Minibinder variants against an Actinomycetes tetratricopeptide repeat protein

The target is a tetratricopeptide repeat protein from Actinomycetes.

Target sequence: MMAEDLTRIYDRATFLFDNKEFVKAAELFAQLAQEEPDHLEVRMWLARAYYHSAQLGRAEEVLEAVVDRWPSEAYAHLLLARTLQRAGRADEGRQHLKIAEAMGLTE

Starting binder sequence: SNDAKNAYLKPEDEATVRFLRMLLEMFREIAAGIQALRDSPDTPPELKPRLTAMINDVVAILVFLQDQIAEEREAGAREDRRRRA

Computed backbone of the complex, before any changes:
């Protein structure tokens, strides 16, 4: 029952995200992240939802935790750098861009 | 600059860049492998912070190697411009 509930919430969250309802998607992904704190993909969905809904401070907080726990996740470094750039703090993201590029991602 | 990425390099310098790129790819695979080891259910929980620290060290190596590749291409671009002048 609980596993089916999480699957149902995940499916709804991704549906909302695909329909650009980013604030609503973030609310559901935040709920999922509380239930499964070590789930990298859910945390990345949450960060993307915050980013696309311009909740840049919340996106930064999530992504800082992601790169701390998964230091080789190239997309997390890239999205963190983009989040900082949008917040007018691009210099703080320069090392993250270097890491993403070294892992094989390009802007 | 972006022009340095495509500059002609002498054969020995091209060999150096190929070697550095082989190292870069090897360390990318090492980082992925350490993460898989850390995330294995057979891995003692007390080792996981140390394995994460190892991943950080490998990421630092990756950045260093990428910087060395860029420096080799910049040096080659400067030499190529001198030859053409």
């Amino acid at each position: 029952m609980m596993a089916e509930d999480l699957t149902r919430i995940y499916d709804r969250a991704t549906f909302l995200f695909d329909n650009k309802e980013f604030v609503k998607a973030a609310e559901l992904f935040a709920q999922l992240a509380q239930e499964e704190p070590d789930h990298l993909e859910v945390r990345m969905w949450l960060a993307r939802a915050y980013y696309h809904s311009a909740q840049l401070g919340r996106a930064e907080e999530v992504l800082e935790a992601v790169v701390d726990r998964w230091p080789s996740e190239a997309y997390a470094h890239l999205l963190l750098a983009r989040t900082l750039q949008r917040a007018g703090r691009a210099d703080e993201g320069r090392q993250h861009l270097k890491i993403a590029e070294a892992m094989g991602l390009t802007e | 600059s972006n022009d340095a990425k495509n500059a002609y390099l002498k054969p020995e310098d091209e060999a150096t860049v190929r070697f550095l790129r082989m190292l870069l790819e090897m360390f990318r695979e090492i980082a992925a492998g350490i993460q898989a080891l850390r995330d294995s259910p057979d891995t003692p929980p007390e080792l996981k912070p140390r394995l994460t620290a190892m991943i950080n060290d490998v990421v630092a190596i990756l950045v260093f190697l990428q910087d060395q590749i860029a420096e080799e291409r910049e040096a080659g671009a400067r030499e190529d411009r001198r030859r053409r002048a």

Every structure and every change in binding described here is computed by a model, not measured.

1. Problem: The starting design is our first incumbent, the best design so far. Its A31, in helix 2, just grazes the target's S72. What happens with A to R at position 31? Solution: Predicted binding is greatly reduced, and the incumbent stays. The model cannot place this variant on the target with confidence, so there are no new contacts to read. Arginine is long and charged, and it probably finds no room where a methyl group already reaches the target.

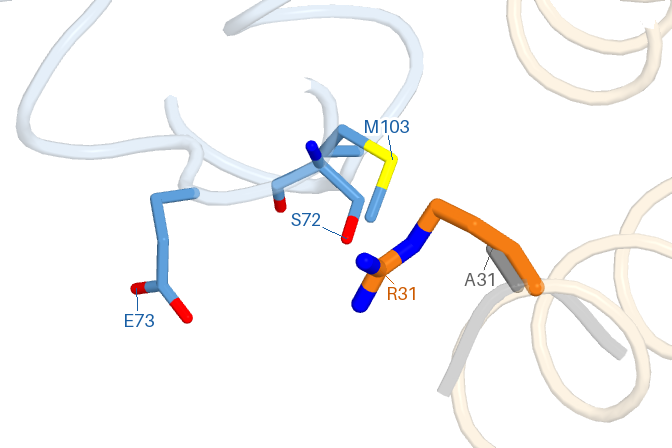
A to R at binder position 31, overlaid on the incumbent's pose, with the old side chain in gray, the new one in orange and target residues S72, E73 and M103 in blue. Only one of the repeated predictions is pictured each time, with dashes for its possible hydrogen bonds; the discussion ignores those that don't recur across predictions.

2. Problem: The binder's D3 lies in helix 1 and makes no lasting contact with the target. Does D to E at position 3 matter? Solution: Predicted binding is essentially unchanged, and we keep D3. Glutamate does not engage the target either. The substitution preserves the negative charge and adds one methylene group, a difference the interface presumably never feels.

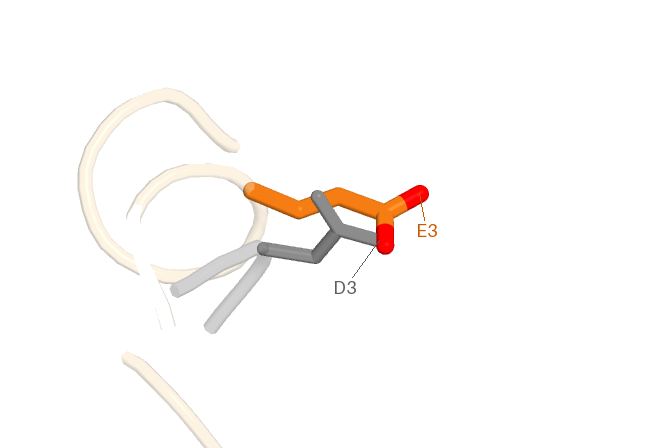
D to E at binder position 3, with no target residue near enough to draw.

3. Problem: In helix 2 of the binder, L23 has no regular partner on the target. What do you expect from L to V at position 23? Solution: The predicted effect is neutral, so the incumbent stands. Valine also stays out of the interface. It is shorter than leucine and generally less comfortable in a helix, but this site seems to tolerate both differences.

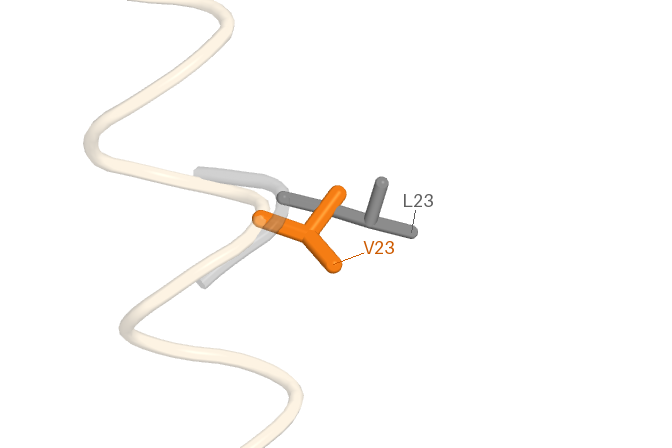
L to V at binder position 23, with no target residue in range.

4. Problem: Return to the binder's A31 and its faint contact with the target's S72. Asparagine is neutral and much shorter than arginine, so how does A to N at position 31 fare? Solution: The predicted effect is strongly negative, and alanine remains. Again no trustworthy bound arrangement emerges. Since a neutral side chain also does badly, charge alone is an unlikely explanation, and lack of space fits both substitutions.

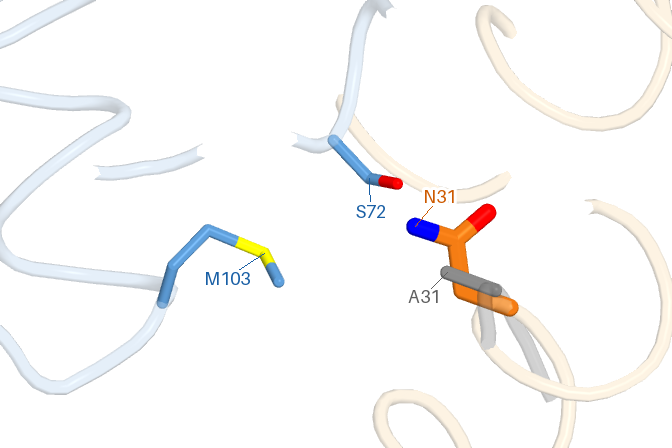
A to N at binder position 31, superimposed on the incumbent's pose beside target residues S72 and M103.

5. Problem: Serine adds only a hydroxyl group to the binder's A31, where it brushes the target's S72. What follows from A to S at position 31? Solution: Predicted binding is about unchanged, and the substitution is not carried forward. Serine meets the target's S72 just as lightly, while the binder's V59 loses its contact with that residue. Taken together, the variants at position 31 suggest a size limit that admits alanine and serine but excludes asparagine and arginine.

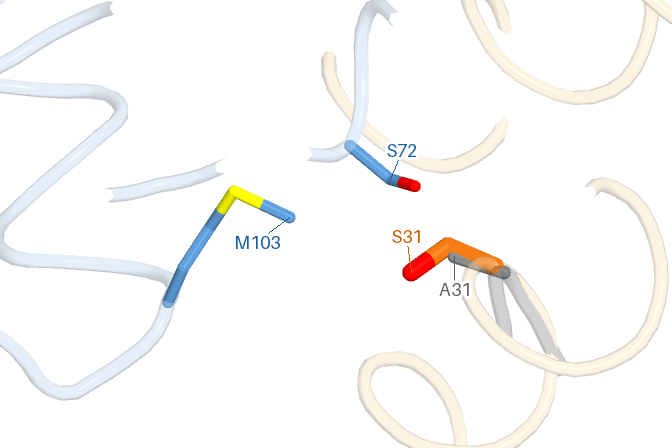
A to S at binder position 31, with target residues S72 and M103.

6. Problem: The binder's E14, in helix 2, has no persistent contact with the target. What is the effect of E to Q at position 14, which removes a charge and keeps nearly the same shape? Solution: Predicted binding is greatly improved, and this variant becomes the incumbent. Q14 has no persistent contact either, so the contacts do not explain the gain. Losing a negative charge might ease long-range repulsion from an acidic target, or suit the binder's own fold, but both ideas are conjecture.

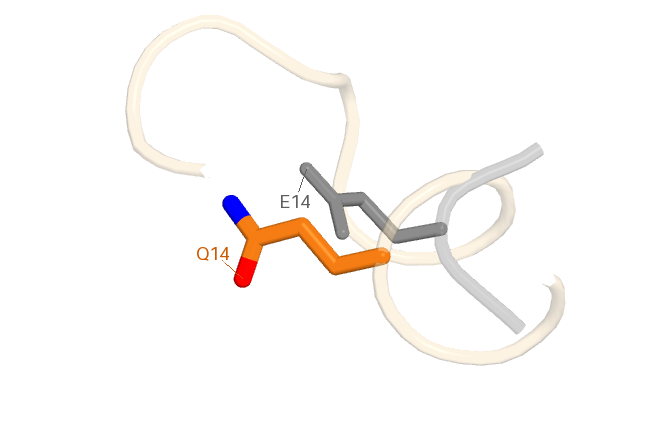
E to Q at binder position 14, with no target residue close enough to show.

7. Problem: In helix 3, the binder's L62 rests against the target's M103. Phenylalanine offers that methionine a broad aromatic face, so where does L to F at position 62 lead? Solution: Predicted binding is sharply reduced, and the incumbent keeps its leucine. The variant has no reliable placement on the target. Aromatic rings often pair well with methionine, but here the rigid ring is probably too bulky to let the helices meet.

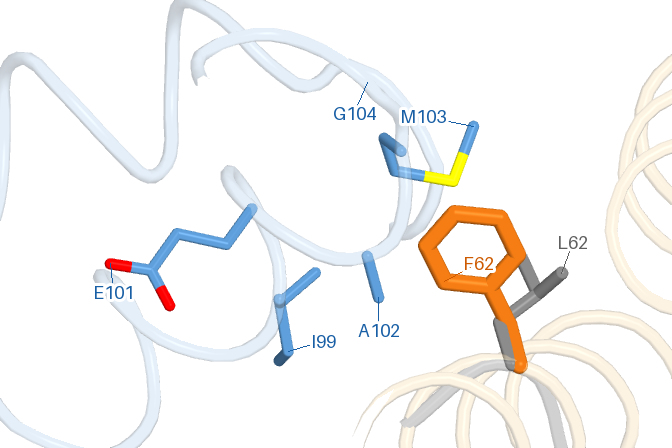
L to F at binder position 62, laid over the incumbent's pose, with target residues I99, E101, A102, M103 and G104.

8. Problem: From helix 2, the binder's R38 donates a hydrogen bond to the backbone of the target's R69. What does R to V at position 38 do? Solution: The predicted effect is positive, and V38 joins Q14 in the incumbent. The hydrogen bond is gone, and valine only skims the target's R69. One plausible reading is that the bond does not repay the cost of holding a flexible, positive side chain near another arginine.

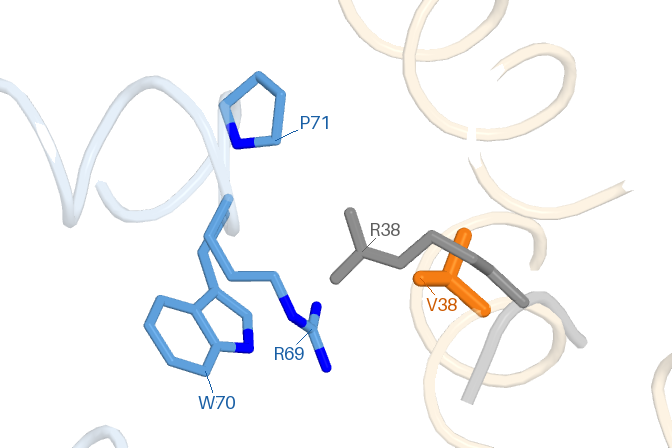
R to V at binder position 38, with target residues R69, W70 and P71.

9. Problem: The binder's K5, in helix 1, forms no stable contact with the target. Does removing its positive charge, by K to N at position 5, shift the prediction? Solution: Predicted binding is effectively unchanged, and K5 is retained. Asparagine finds no partner on the target either. Compare step 6: removing a charge outside the interface has different results at different sites.

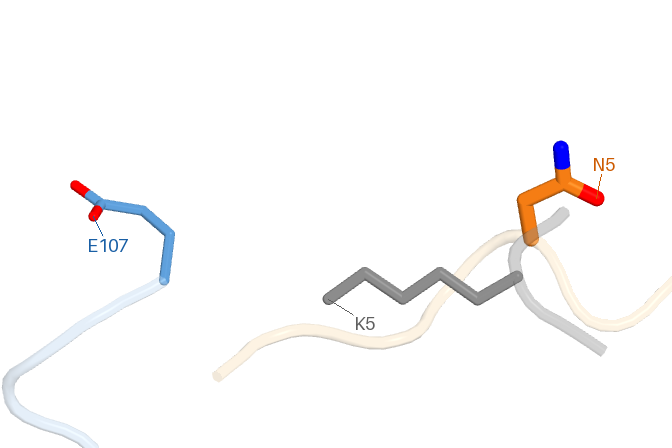
K to N at binder position 5, with target residue E107.

10. Problem: The binder's N56, in helix 3, lies against P71 in a loop of the target. How does a small nonpolar side chain do beside that proline ring, with N to V at position 56? Solution: The predicted effect is roughly neutral, and N56 stays. Valine keeps the contact with the target's P71. Elsewhere, the binder's R28 gains a hydrogen bond to the backbone of the target's M103, and its I55 reaches the target's S72, while its Q66 stops leaning on the target's E101. These shifts may offset one another.

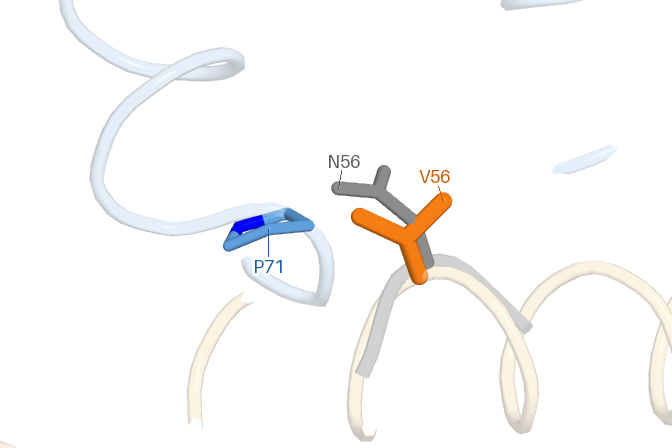
N to V at binder position 56, with target residue P71.

11. Problem: The binder's N56 therefore still sits against the target's P71. Leucine is one carbon larger than valine, so what about N to L at position 56? Solution: Predicted binding is reduced, and the incumbent holds. Leucine touches the target's P71, and the binder's I55 again reaches the target's S72. However, the binder's V59 leaves that serine, and its Q66 loses both its hydrogen bond and its packing with the target's E101. Because valine is tolerated, nonpolar character is unlikely to be the trouble. The bulkier leucine may instead nudge helix 3 out of position.

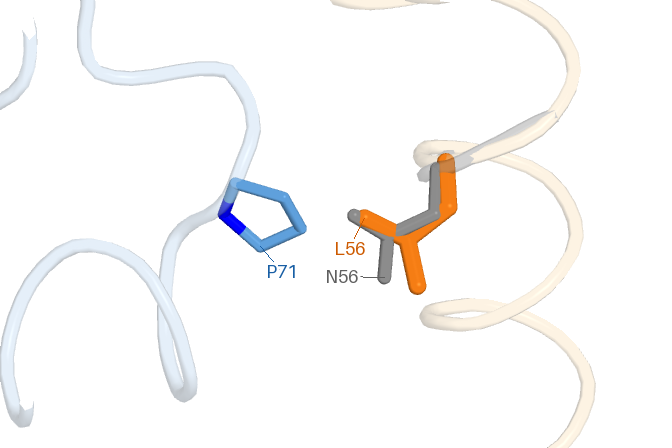
N to L at binder position 56, with target residue P71.

12. Problem: Further along helix 3, the binder's Q66 hydrogen bonds to the target's E101 and lies against both that residue and the neighboring A102. What comes of Q to F at position 66? Solution: The predicted effect is large and negative, so we keep glutamine. The ring covers the same target residues but cannot make the hydrogen bond. The binder's R28 gains a bond to the backbone of the target's M103, and its I55 gains contact with the target's S72, without making up the loss. The likely cost is a bulky nonpolar group beside a carboxylate deprived of its polar partner.

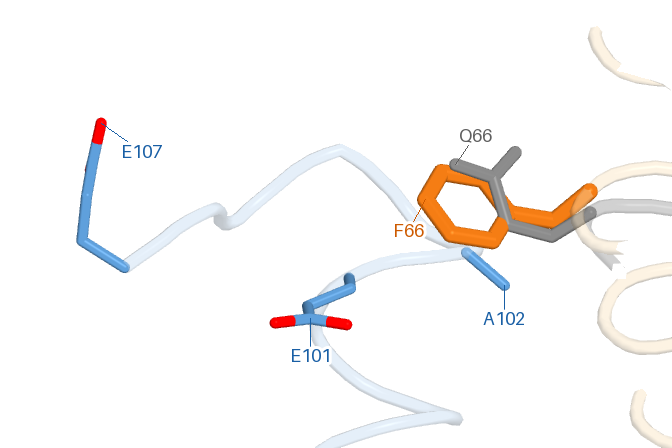
Q to F at binder position 66, with target residues E101, A102 and E107.

13. Problem: Consider again the binder's L62, set against the target's M103. Tyrosine carries a ring tipped with a hydroxyl group, so how does L to Y at position 62 turn out? Solution: Predicted binding is greatly reduced, and the substitution is dropped. As with phenylalanine, the model settles on no dependable complex. The two rings behave alike, which points to their shared size and rigidity as the probable cause.

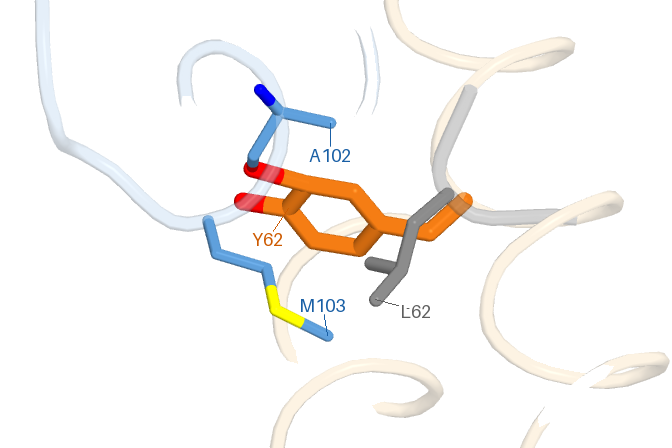
L to Y at binder position 62, overlaid on the incumbent's pose, with target residues A102 and M103.

14. Problem: The binder's D39, in helix 2, forms a salt bridge with the target's R69. What would you predict for D to P at position 39? Solution: The predicted effect is negative, and D39 remains. Proline has no lasting contact with the target. The binder's Q35 gains packing and hydrogen bonding with the target's S72, including its backbone, while the binder's Q66 loses its bond and packing with the target's E101. The missing salt bridge is a likely cause, although proline also constrains the backbone, and this step cannot separate the two.

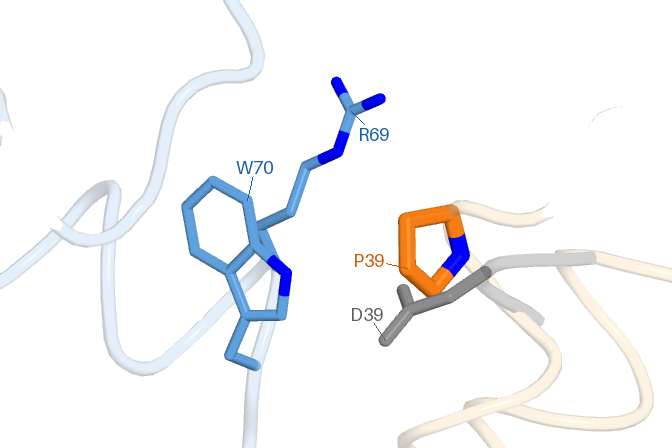
D to P at binder position 39, with target residues R69 and W70.

15. Problem: The incumbent still has L62 in contact with the target's M103. Asparagine branches at the same point as leucine but is polar and somewhat smaller. What is the result of L to N at position 62? Solution: Predicted binding is improved, and N62 enters the incumbent alongside Q14 and V38. Asparagine lies against the target's M103 just as leucine does, so the contacts alone do not account for the gain. With both aromatic variants in mind, we can infer a tight site where compactness matters more than hydrophobicity.

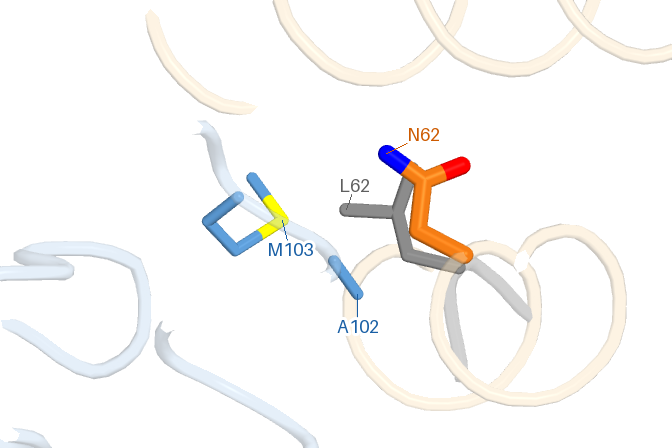
L to N at binder position 62, with target residues A102 and M103.

16. Problem: In this incumbent, I55 of helix 3 nestles against the target's loop residues P71 and S72. What does I to T at position 55 bring? Solution: Predicted binding is reduced, and isoleucine stays. Threonine touches the same loop residues, and the binder's D39 gains a hydrogen bond to the target's W70. A new contact is thus no guarantee of a better prediction. The smaller, more polar threonine probably covers the proline less well.

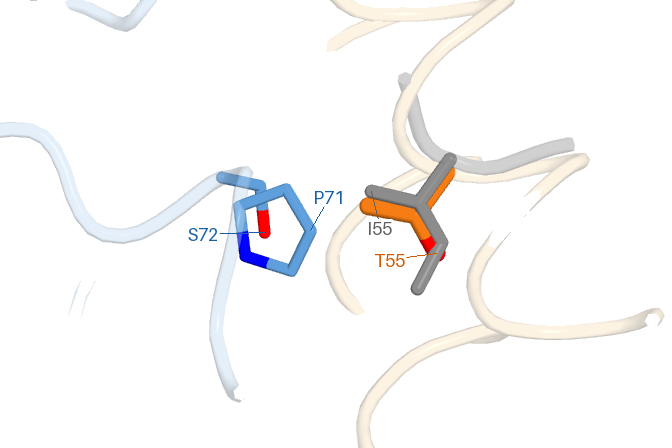
I to T at binder position 55, with target residues P71 and S72.

The best design overall is the incumbent from step 15, which carries E to Q at position 14, R to V at position 38 and L to N at position 62. Its predicted binding is greatly improved over the start, and its interface is modelled with confidence.

Final binder sequence: SNDAKNAYLKPEDQATVRFLRMLLEMFREIAAGIQALVDSPDTPPELKPRLTAMINDVVAINVFLQDQIAEEREAGAREDRRRRA

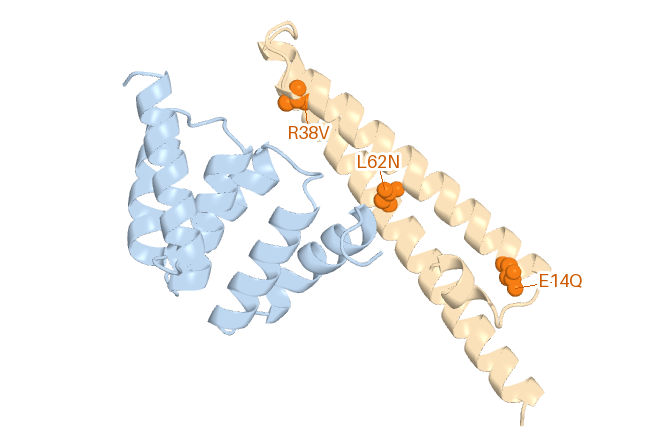
The whole final complex, with the target in pale blue, the binder in pale orange and the side chains that differ from the start as orange spheres.

What, then, does this target want from a binder? The predictions favor helices 2 and 3 lying across two target patches, R69 to S72 and K98 to E107. In helix 3, the binder's T52, I55 and N56 gather around the target's P71, its V59 meets the target's S72, I99 and M103, and its V63 meets the target's K98 and I99. In helix 2, the binder's Q35 rests on the target's W70, and its R28 bonds to the backbone of the target's A102 while lying against the adjacent M103. Salt bridges join the binder's R21 and R28 to the target's E107, its D39 to the target's R69, and its D67 to the target's K98. Many of these positions are never varied here, so their roles rest on the modelled structure alone.

Among the binder positions that are varied, the predictions favor alanine or serine at 31, valine over arginine at 38, aspartate at 39, nonpolar isoleucine at 55, asparagine or valine at 56, compact asparagine at 62 and polar glutamine at 66. They also strongly favor glutamine over glutamate at 14, outside the interface. They weigh against proline at 39, threonine at 55 and leucine at 56, and most heavily against larger side chains at 31 and aromatic rings at 62 or 66.